# Swapping side chains on a minibinder for FlgN

The target is the chaperone FlgN from Plesiomonas shigelloides.

Target sequence: MTLSINDLLEQQQQTLLALDPLIEQELQALIAHDAEQIQALSEQKNQLLQTLQQGDQAIAAHPERSQLLADDPRLVAIRQSLSSCQTRNALLGEVMKEARISLSRLESQLMAIRGKEMMTYDAEGRTRNTSTLGNNVRV

Starting binder: MSEADRDFDRRIADIIRRGIAVLERKLGGPLSEEEIEALEENVSESARPYRRVIAAQARAERGDGDDADDDD

Every structure here is a computer model, and every effect on binding is predicted from those models rather than measured.

## Charged contacts and their surroundings

Q: What happens with R52T, in the binder's second helix?

A: The predicted effect is strongly negative. Binder R52 forms a salt bridge with target E94, and with threonine there the candidate has no reliable placement on the target. Threonine is short and uncharged, so the loss of this ion pair is a likely cause.

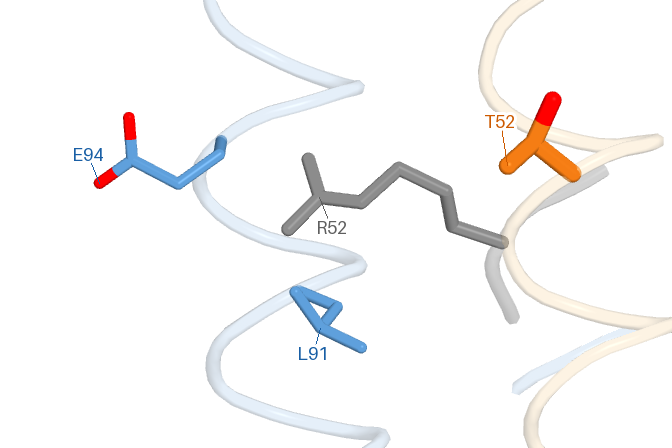
R52T near target L91 and E94, with the old side chain in gray, the new one in orange and target residues in blue. Dashes in these pictures mark polar contacts in a single prediction; the text counts only contacts that most of the models share.

Q: How does E35R fare, near the other end of that helix?

A: It has a large negative predicted effect. Binder E35 lies against target L110, I113 and R114 and pairs its charge with R114. After the swap, the complex cannot be modelled with confidence. Arginine would put one positive charge beside another, plausibly turning attraction into repulsion.

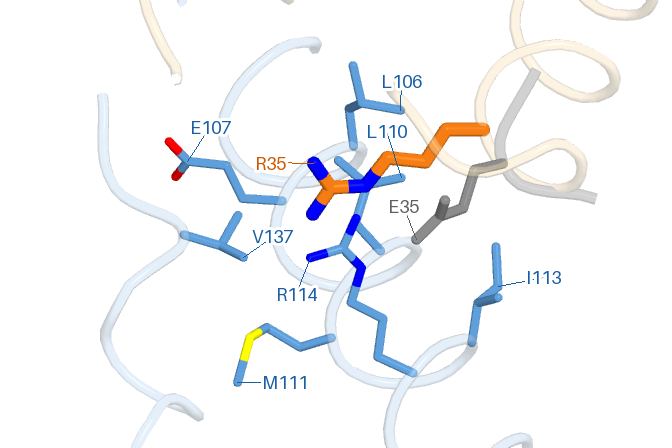
E35R, overlaid on the earlier design's pose, among target residues including L110, I113 and R114.

Q: What about L27G/S46M, one swap in each helix?

A: The prediction is strongly negative. Binder L27 normally rests against target R114, and binder S46 against target I31; this candidate finds no convincing fit. Glycine removes a side chain while methionine may crowd a small space, but the two effects cannot be separated.

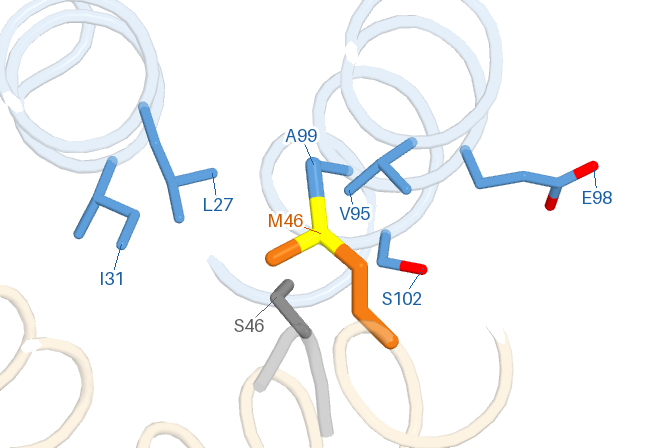
S46M and nearby target residues, including I31, E98, A99 and S102.

## The margins near target E24 and D34

Q: What does I54K do in the second helix?

A: Its predicted effect is negative. Binder I54 only grazes target E24, and lysine holds no lasting contact with the target, despite the opposite charge nearby. Elsewhere, binder N42 settles against target S102, and binder E34 is no longer close to the like-charged target E117. Neither shift explains the decline.

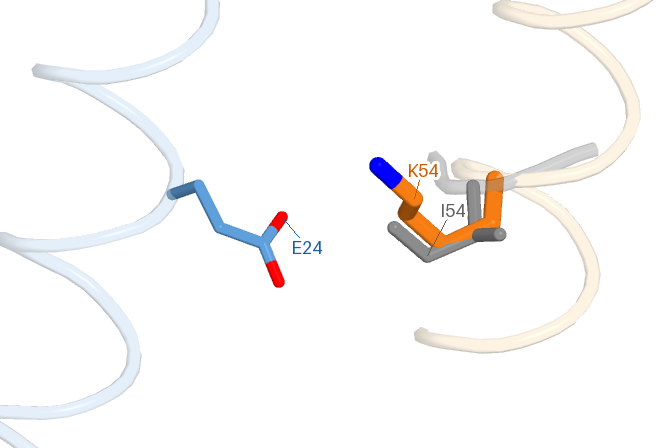
I54K beside target E24.

Q: And I54Q at the same position?

A: Here the predicted effect is strongly negative. Glutamine brushes target E24 much as isoleucine does, while binder P49 loses its contact with target V95. Since both polar replacements do poorly, isoleucine may help support the binder's own structure.

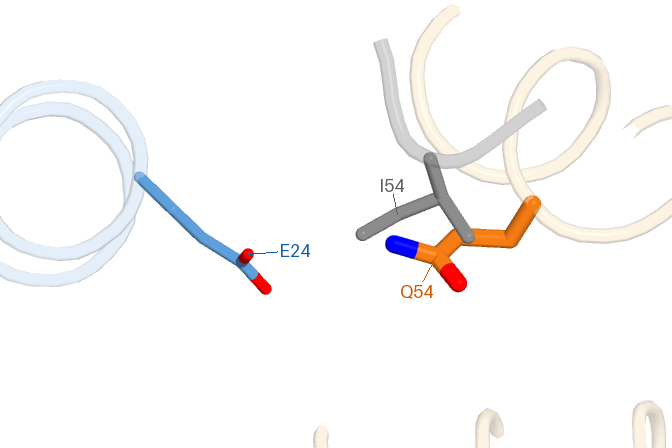
I54Q beside target E24.

Q: How does V22I, in the first helix, compare?

A: The predicted effect is neutral. Valine and isoleucine both lean on target D34, and the extra carbon appears to add little. Binder E34 again sits clear of target E117, with no evident benefit. The starting design remains the running best.

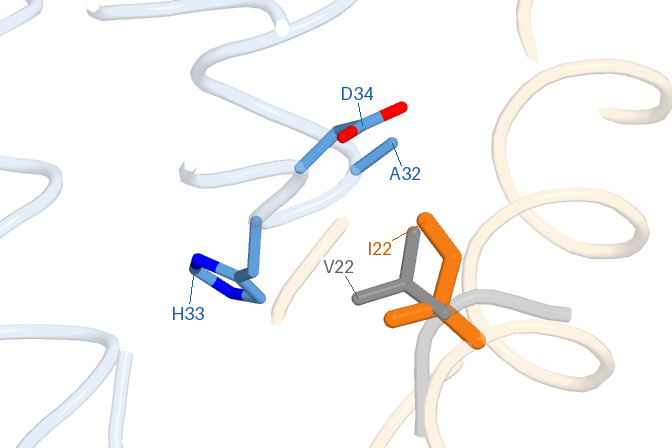
V22I near target A32, H33 and D34.

## Around target Q109 and I31

Q: What follows from A38V, in the second helix?

A: The predicted effect is positive, and this candidate becomes the running best. Binder A38 scarcely reaches target L106, Q109 and I113, whereas valine sits against Q109. Binder R18 also gains a contact with target A32. A slightly larger nonpolar side chain probably fills space that alanine leaves open.

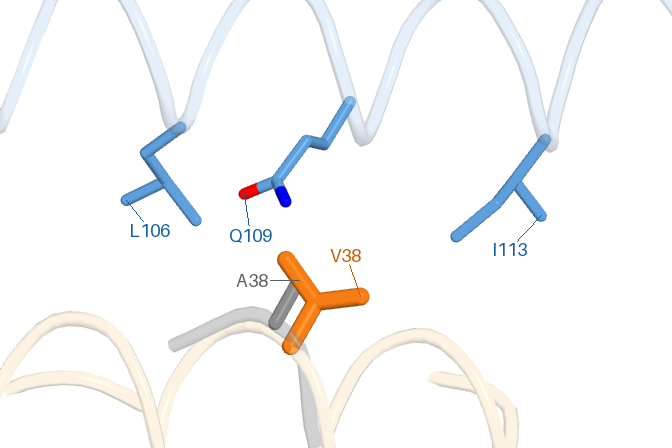
A38V facing target L106, Q109 and I113.

Q: With V38 in place, what does I15Q/L23A do to the first helix's fit?

A: The pair has a negative predicted effect. Binder Q15 keeps isoleucine's contacts with target Q28, I31 and A32, but A23 loses leucine's contact with target L110. Binder N42 trades hydrogen bonds to target H33 and the S102 backbone for one to Q109, and binder S46 leaves target I31. New contacts from binder R18 to target A29 and binder L39 to target L106 evidently do not compensate. Either swap could be responsible.

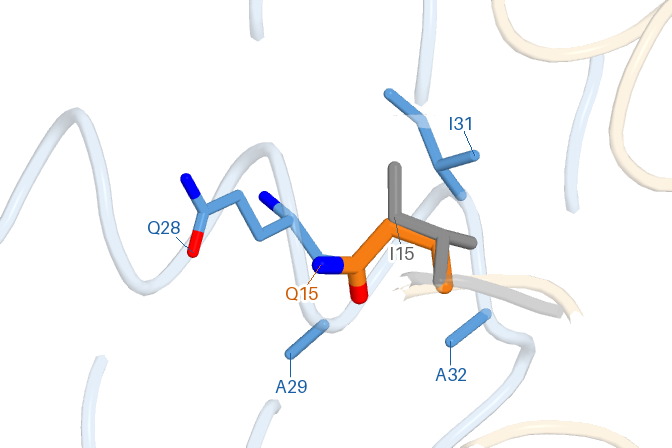
I15Q near target Q28, A29, I31 and A32.

Q: What is the effect of V38K?

A: It is predicted to be strongly negative. The running best has valine against target Q109, while the lysine candidate has no dependable bound arrangement. A long, charged side chain may be a poor match for a site flanked by the nonpolar target L106 and I113.

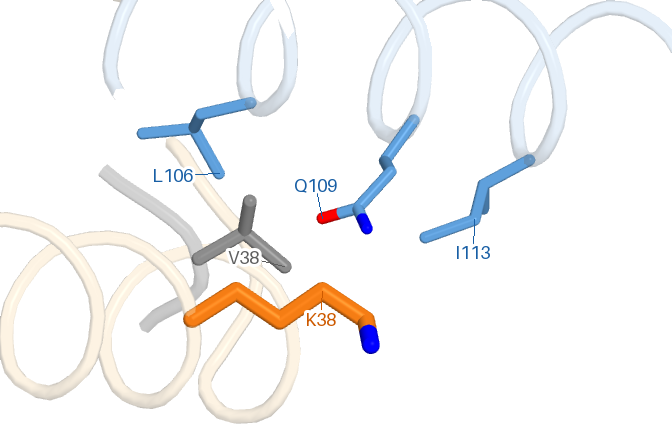
V38K facing target L106, Q109 and I113.

Q: How does I15W turn out?

A: The predicted effect is large and negative. Tryptophan still meets target Q28 and I31, but exchanges A32 for target L27. Binder Y50 gains target V95, yet three links disappear: binder E34's salt bridge to target K116, binder N42's hydrogen bond to target H33, and binder S46's contact with target I31. The bulky ring may nudge the whole binder out of register.

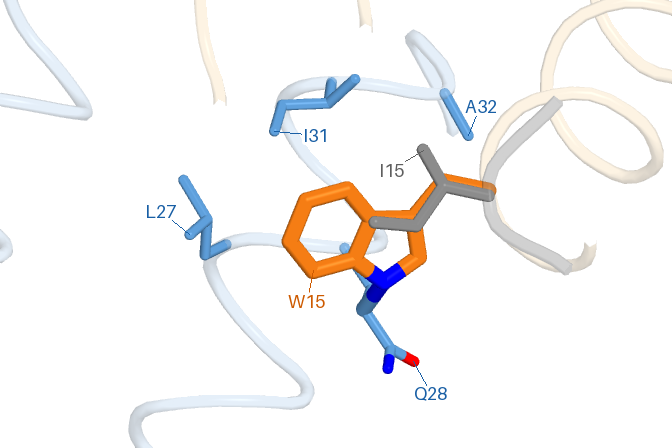
I15W near target L27, Q28, I31 and A32.

Q: What comes of L23Q/N42D?

A: The predicted effect is positive, so both swaps join A38V in the running best. Binder Q23 retains the contact with target L110 and adds L106. Binder D42 keeps hydrogen bonds to target H33 and S102 and its contact with L106, though the bond to the S102 backbone goes.

Elsewhere, binder K26 forms a salt bridge with target E107 and the backbone of binder P30 bonds to target R114, while binder E34 loses its bridge to target K116. Aspartate is a good hydrogen-bond acceptor, and glutamine has the length to cover a leucine, but neither swap can take the credit alone.

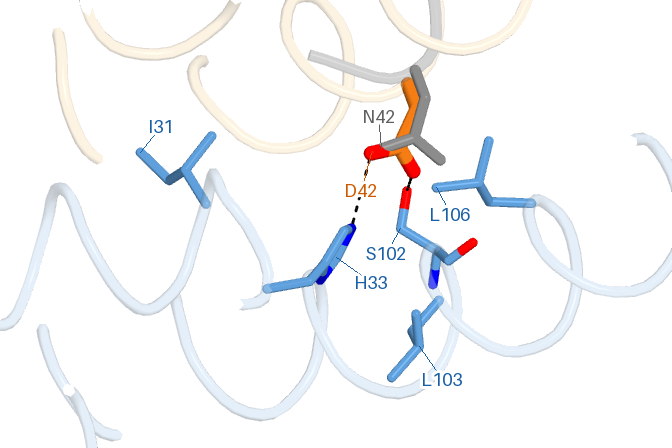
N42D among target I31, H33, S102, L103 and L106.

Q: Where does R18Q, in the first helix, leave the design?

A: The prediction is essentially unchanged, and R18 stays. Glutamine preserves the contact with target A32 and also touches and hydrogen-bonds to target D34. A new hydrogen bond may bring little when it merely replaces one with water.

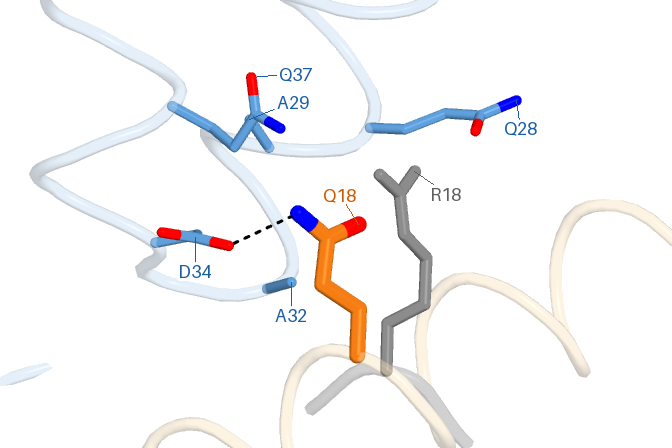
R18Q near target residues including A32 and D34.

Q: What happens with I15L/V43P?

A: A strongly negative effect is predicted. Binder I15 and V43 both contact target I31 in the running best, and the candidate cannot be placed with confidence. Proline within the second helix is a natural suspect because it breaks backbone hydrogen bonding, although leucine's different shape could also matter.

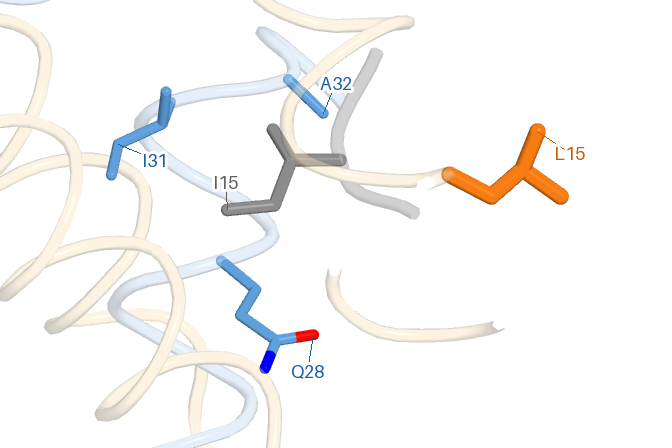
I15L, overlaid on the earlier design's pose, near target Q28, I31 and A32.

## The binder's loop and target R114

Q: How does L27Y/E35G, on either side of the loop, perform?

A: Its predicted effect is strongly negative. Binder L27 and E35 both meet target R114, and no trustworthy complex emerges once they are replaced. Glycine cannot make the salt bridge and tends to loosen a helix. That reading agrees with E35R, though tyrosine may contribute too.

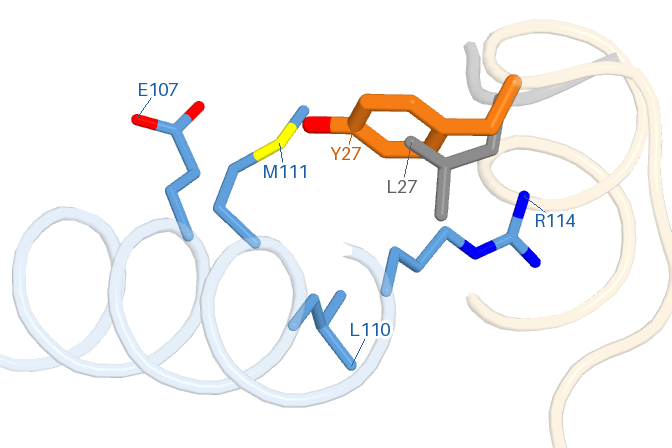
L27Y, overlaid on the earlier design's pose, near target E107, L110, M111 and R114.

Q: What about P30E, in the loop itself?

A: The predicted effect is neutral, and the swap is not kept. The backbone hydrogen bond from binder P30 to target R114 gives way to a glancing contact. Glutamate forms no salt bridge in its place, which suggests the original bond is dispensable.

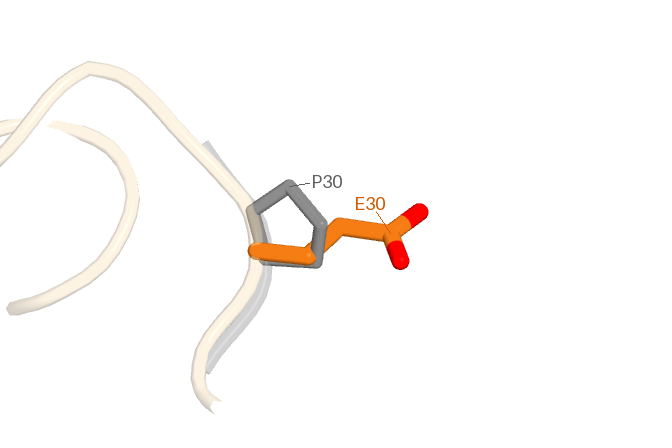
P30E, with no target residue close enough to be drawn.

Q: And G29Y/P30D in the same loop?

A: There is little predicted change, so the running best stands. Binder Y29 lies against target R114 and hydrogen-bonds to it, where glycine hardly reaches, and binder R18 gains a salt bridge to target D34. However, binder D30 and L27 no longer hold R114. The gains and losses may roughly cancel.

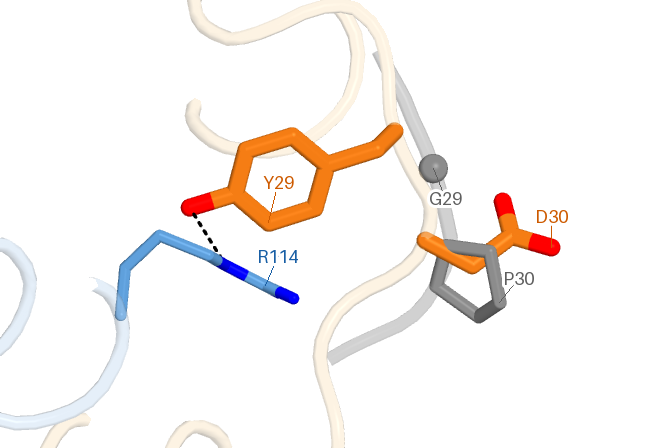
G29Y/P30D beside target R114.

## The middle of the interface

Q: What does G19V do in the first helix?

A: The predicted effect is strongly negative. Binder G19 only skims target A32, while valine rests against it. That added contact does not explain the result. One possibility is that glycine lets the helices approach closely and a branched side chain gets in the way.

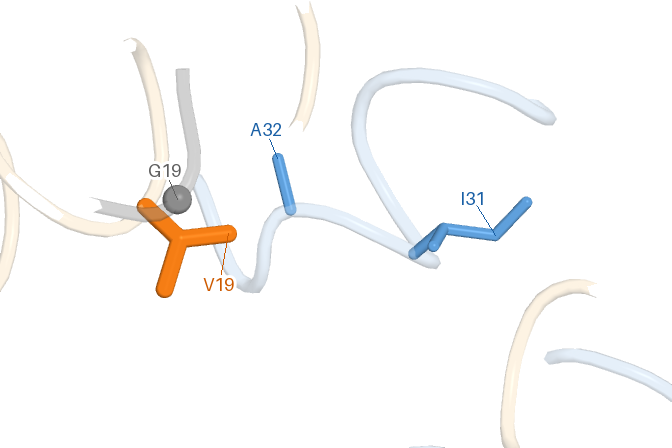
G19V near target I31 and A32.

Q: How does V22K/V43R fare?

A: The prediction turns sharply negative. Binder V22 contacts target D34 and binder V43 contacts target I31, but neither replacement keeps a stable contact, and the binder sits differently on the target. Long, positively charged side chains may not fit the original arrangement, though their separate effects are unknown.

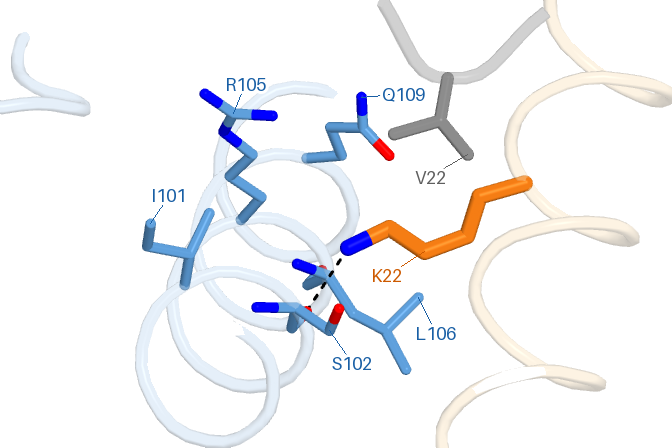
V22K, with the old binder overlaid on the new pose, near target I101, S102, R105, L106 and Q109.

Q: What results from S46V, in the second helix?

A: The predicted effect is positive, making this the running best. Binder S46 touches target I31 and hydrogen-bonds to target S102. Valine gives up that bond, keeps I31 and adds target E98 and A99. Compact nonpolar packing seems to be worth more here than the hydroxyl group. Methionine may have been too long, but it was only tried alongside L27G.

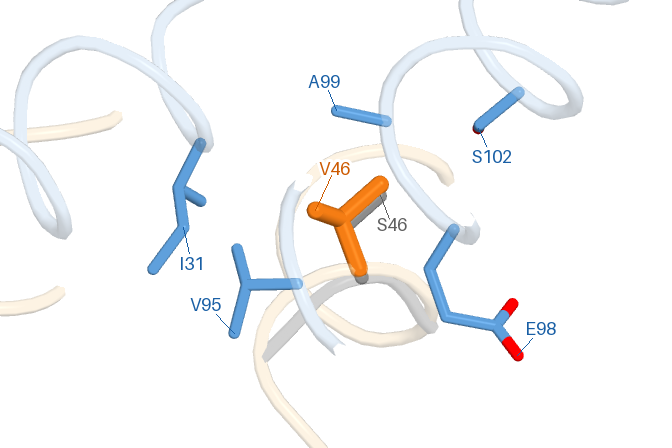
S46V among target I31, V95, E98, A99 and S102.

## The interface as a whole

The best design overall carries L23Q/A38V/N42D/S46V. Its predicted binding is far better than that of the starting design, and its interface is modelled with confidence.

Final binder: MSEADRDFDRRIADIIRRGIAVQERKLGGPLSEEEIEVLEEDVSEVARPYRRVIAAQARAERGDGDDADDDD

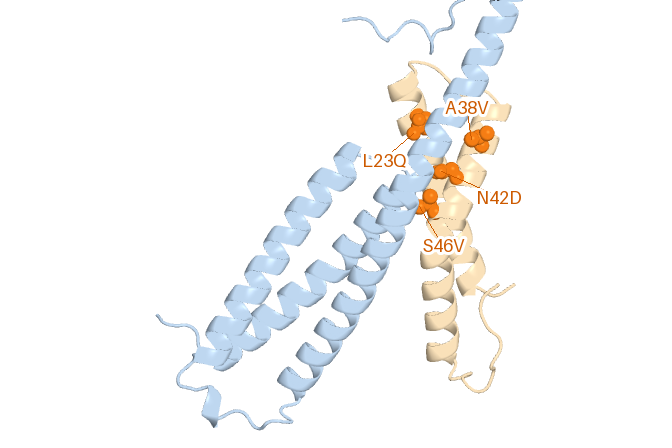
The final complex, with the target in pale blue, the binder in pale orange and side chains that differ from the start as orange spheres.

The predictions favor a binder that surrounds target I31 with snug, mostly nonpolar side chains: binder I15, V43, V46, A47 and Y50. Valine is favored over the smaller starting residues at binder positions 38 and 46, each shown by a single swap. Binder Q23 and D42 are favored as a pair, with Q23 against target L110 and D42 hydrogen-bonded to target H33 and S102.

Around this center, the models favor complementary charges. The clearest cases are an acidic residue at binder position 35 for target R114 and arginine at binder position 52 for target E94. Binder R11, K26, E34 and E45 also pair with target E24, E107, K116 and R105, respectively, though no swap tests them.

The predictions argue against tryptophan at binder position 15, valine at 19, lysine at 38, and lysine or glutamine at 54. Proline and arginine at 43 are suspect, but only from paired swaps. Extra hydrogen bonds from position 18 or the loop bring no clear predicted gain, so the favored approach is to preserve the salt bridges at 35 and 52 and fill the small gaps along the second helix with compact side chains.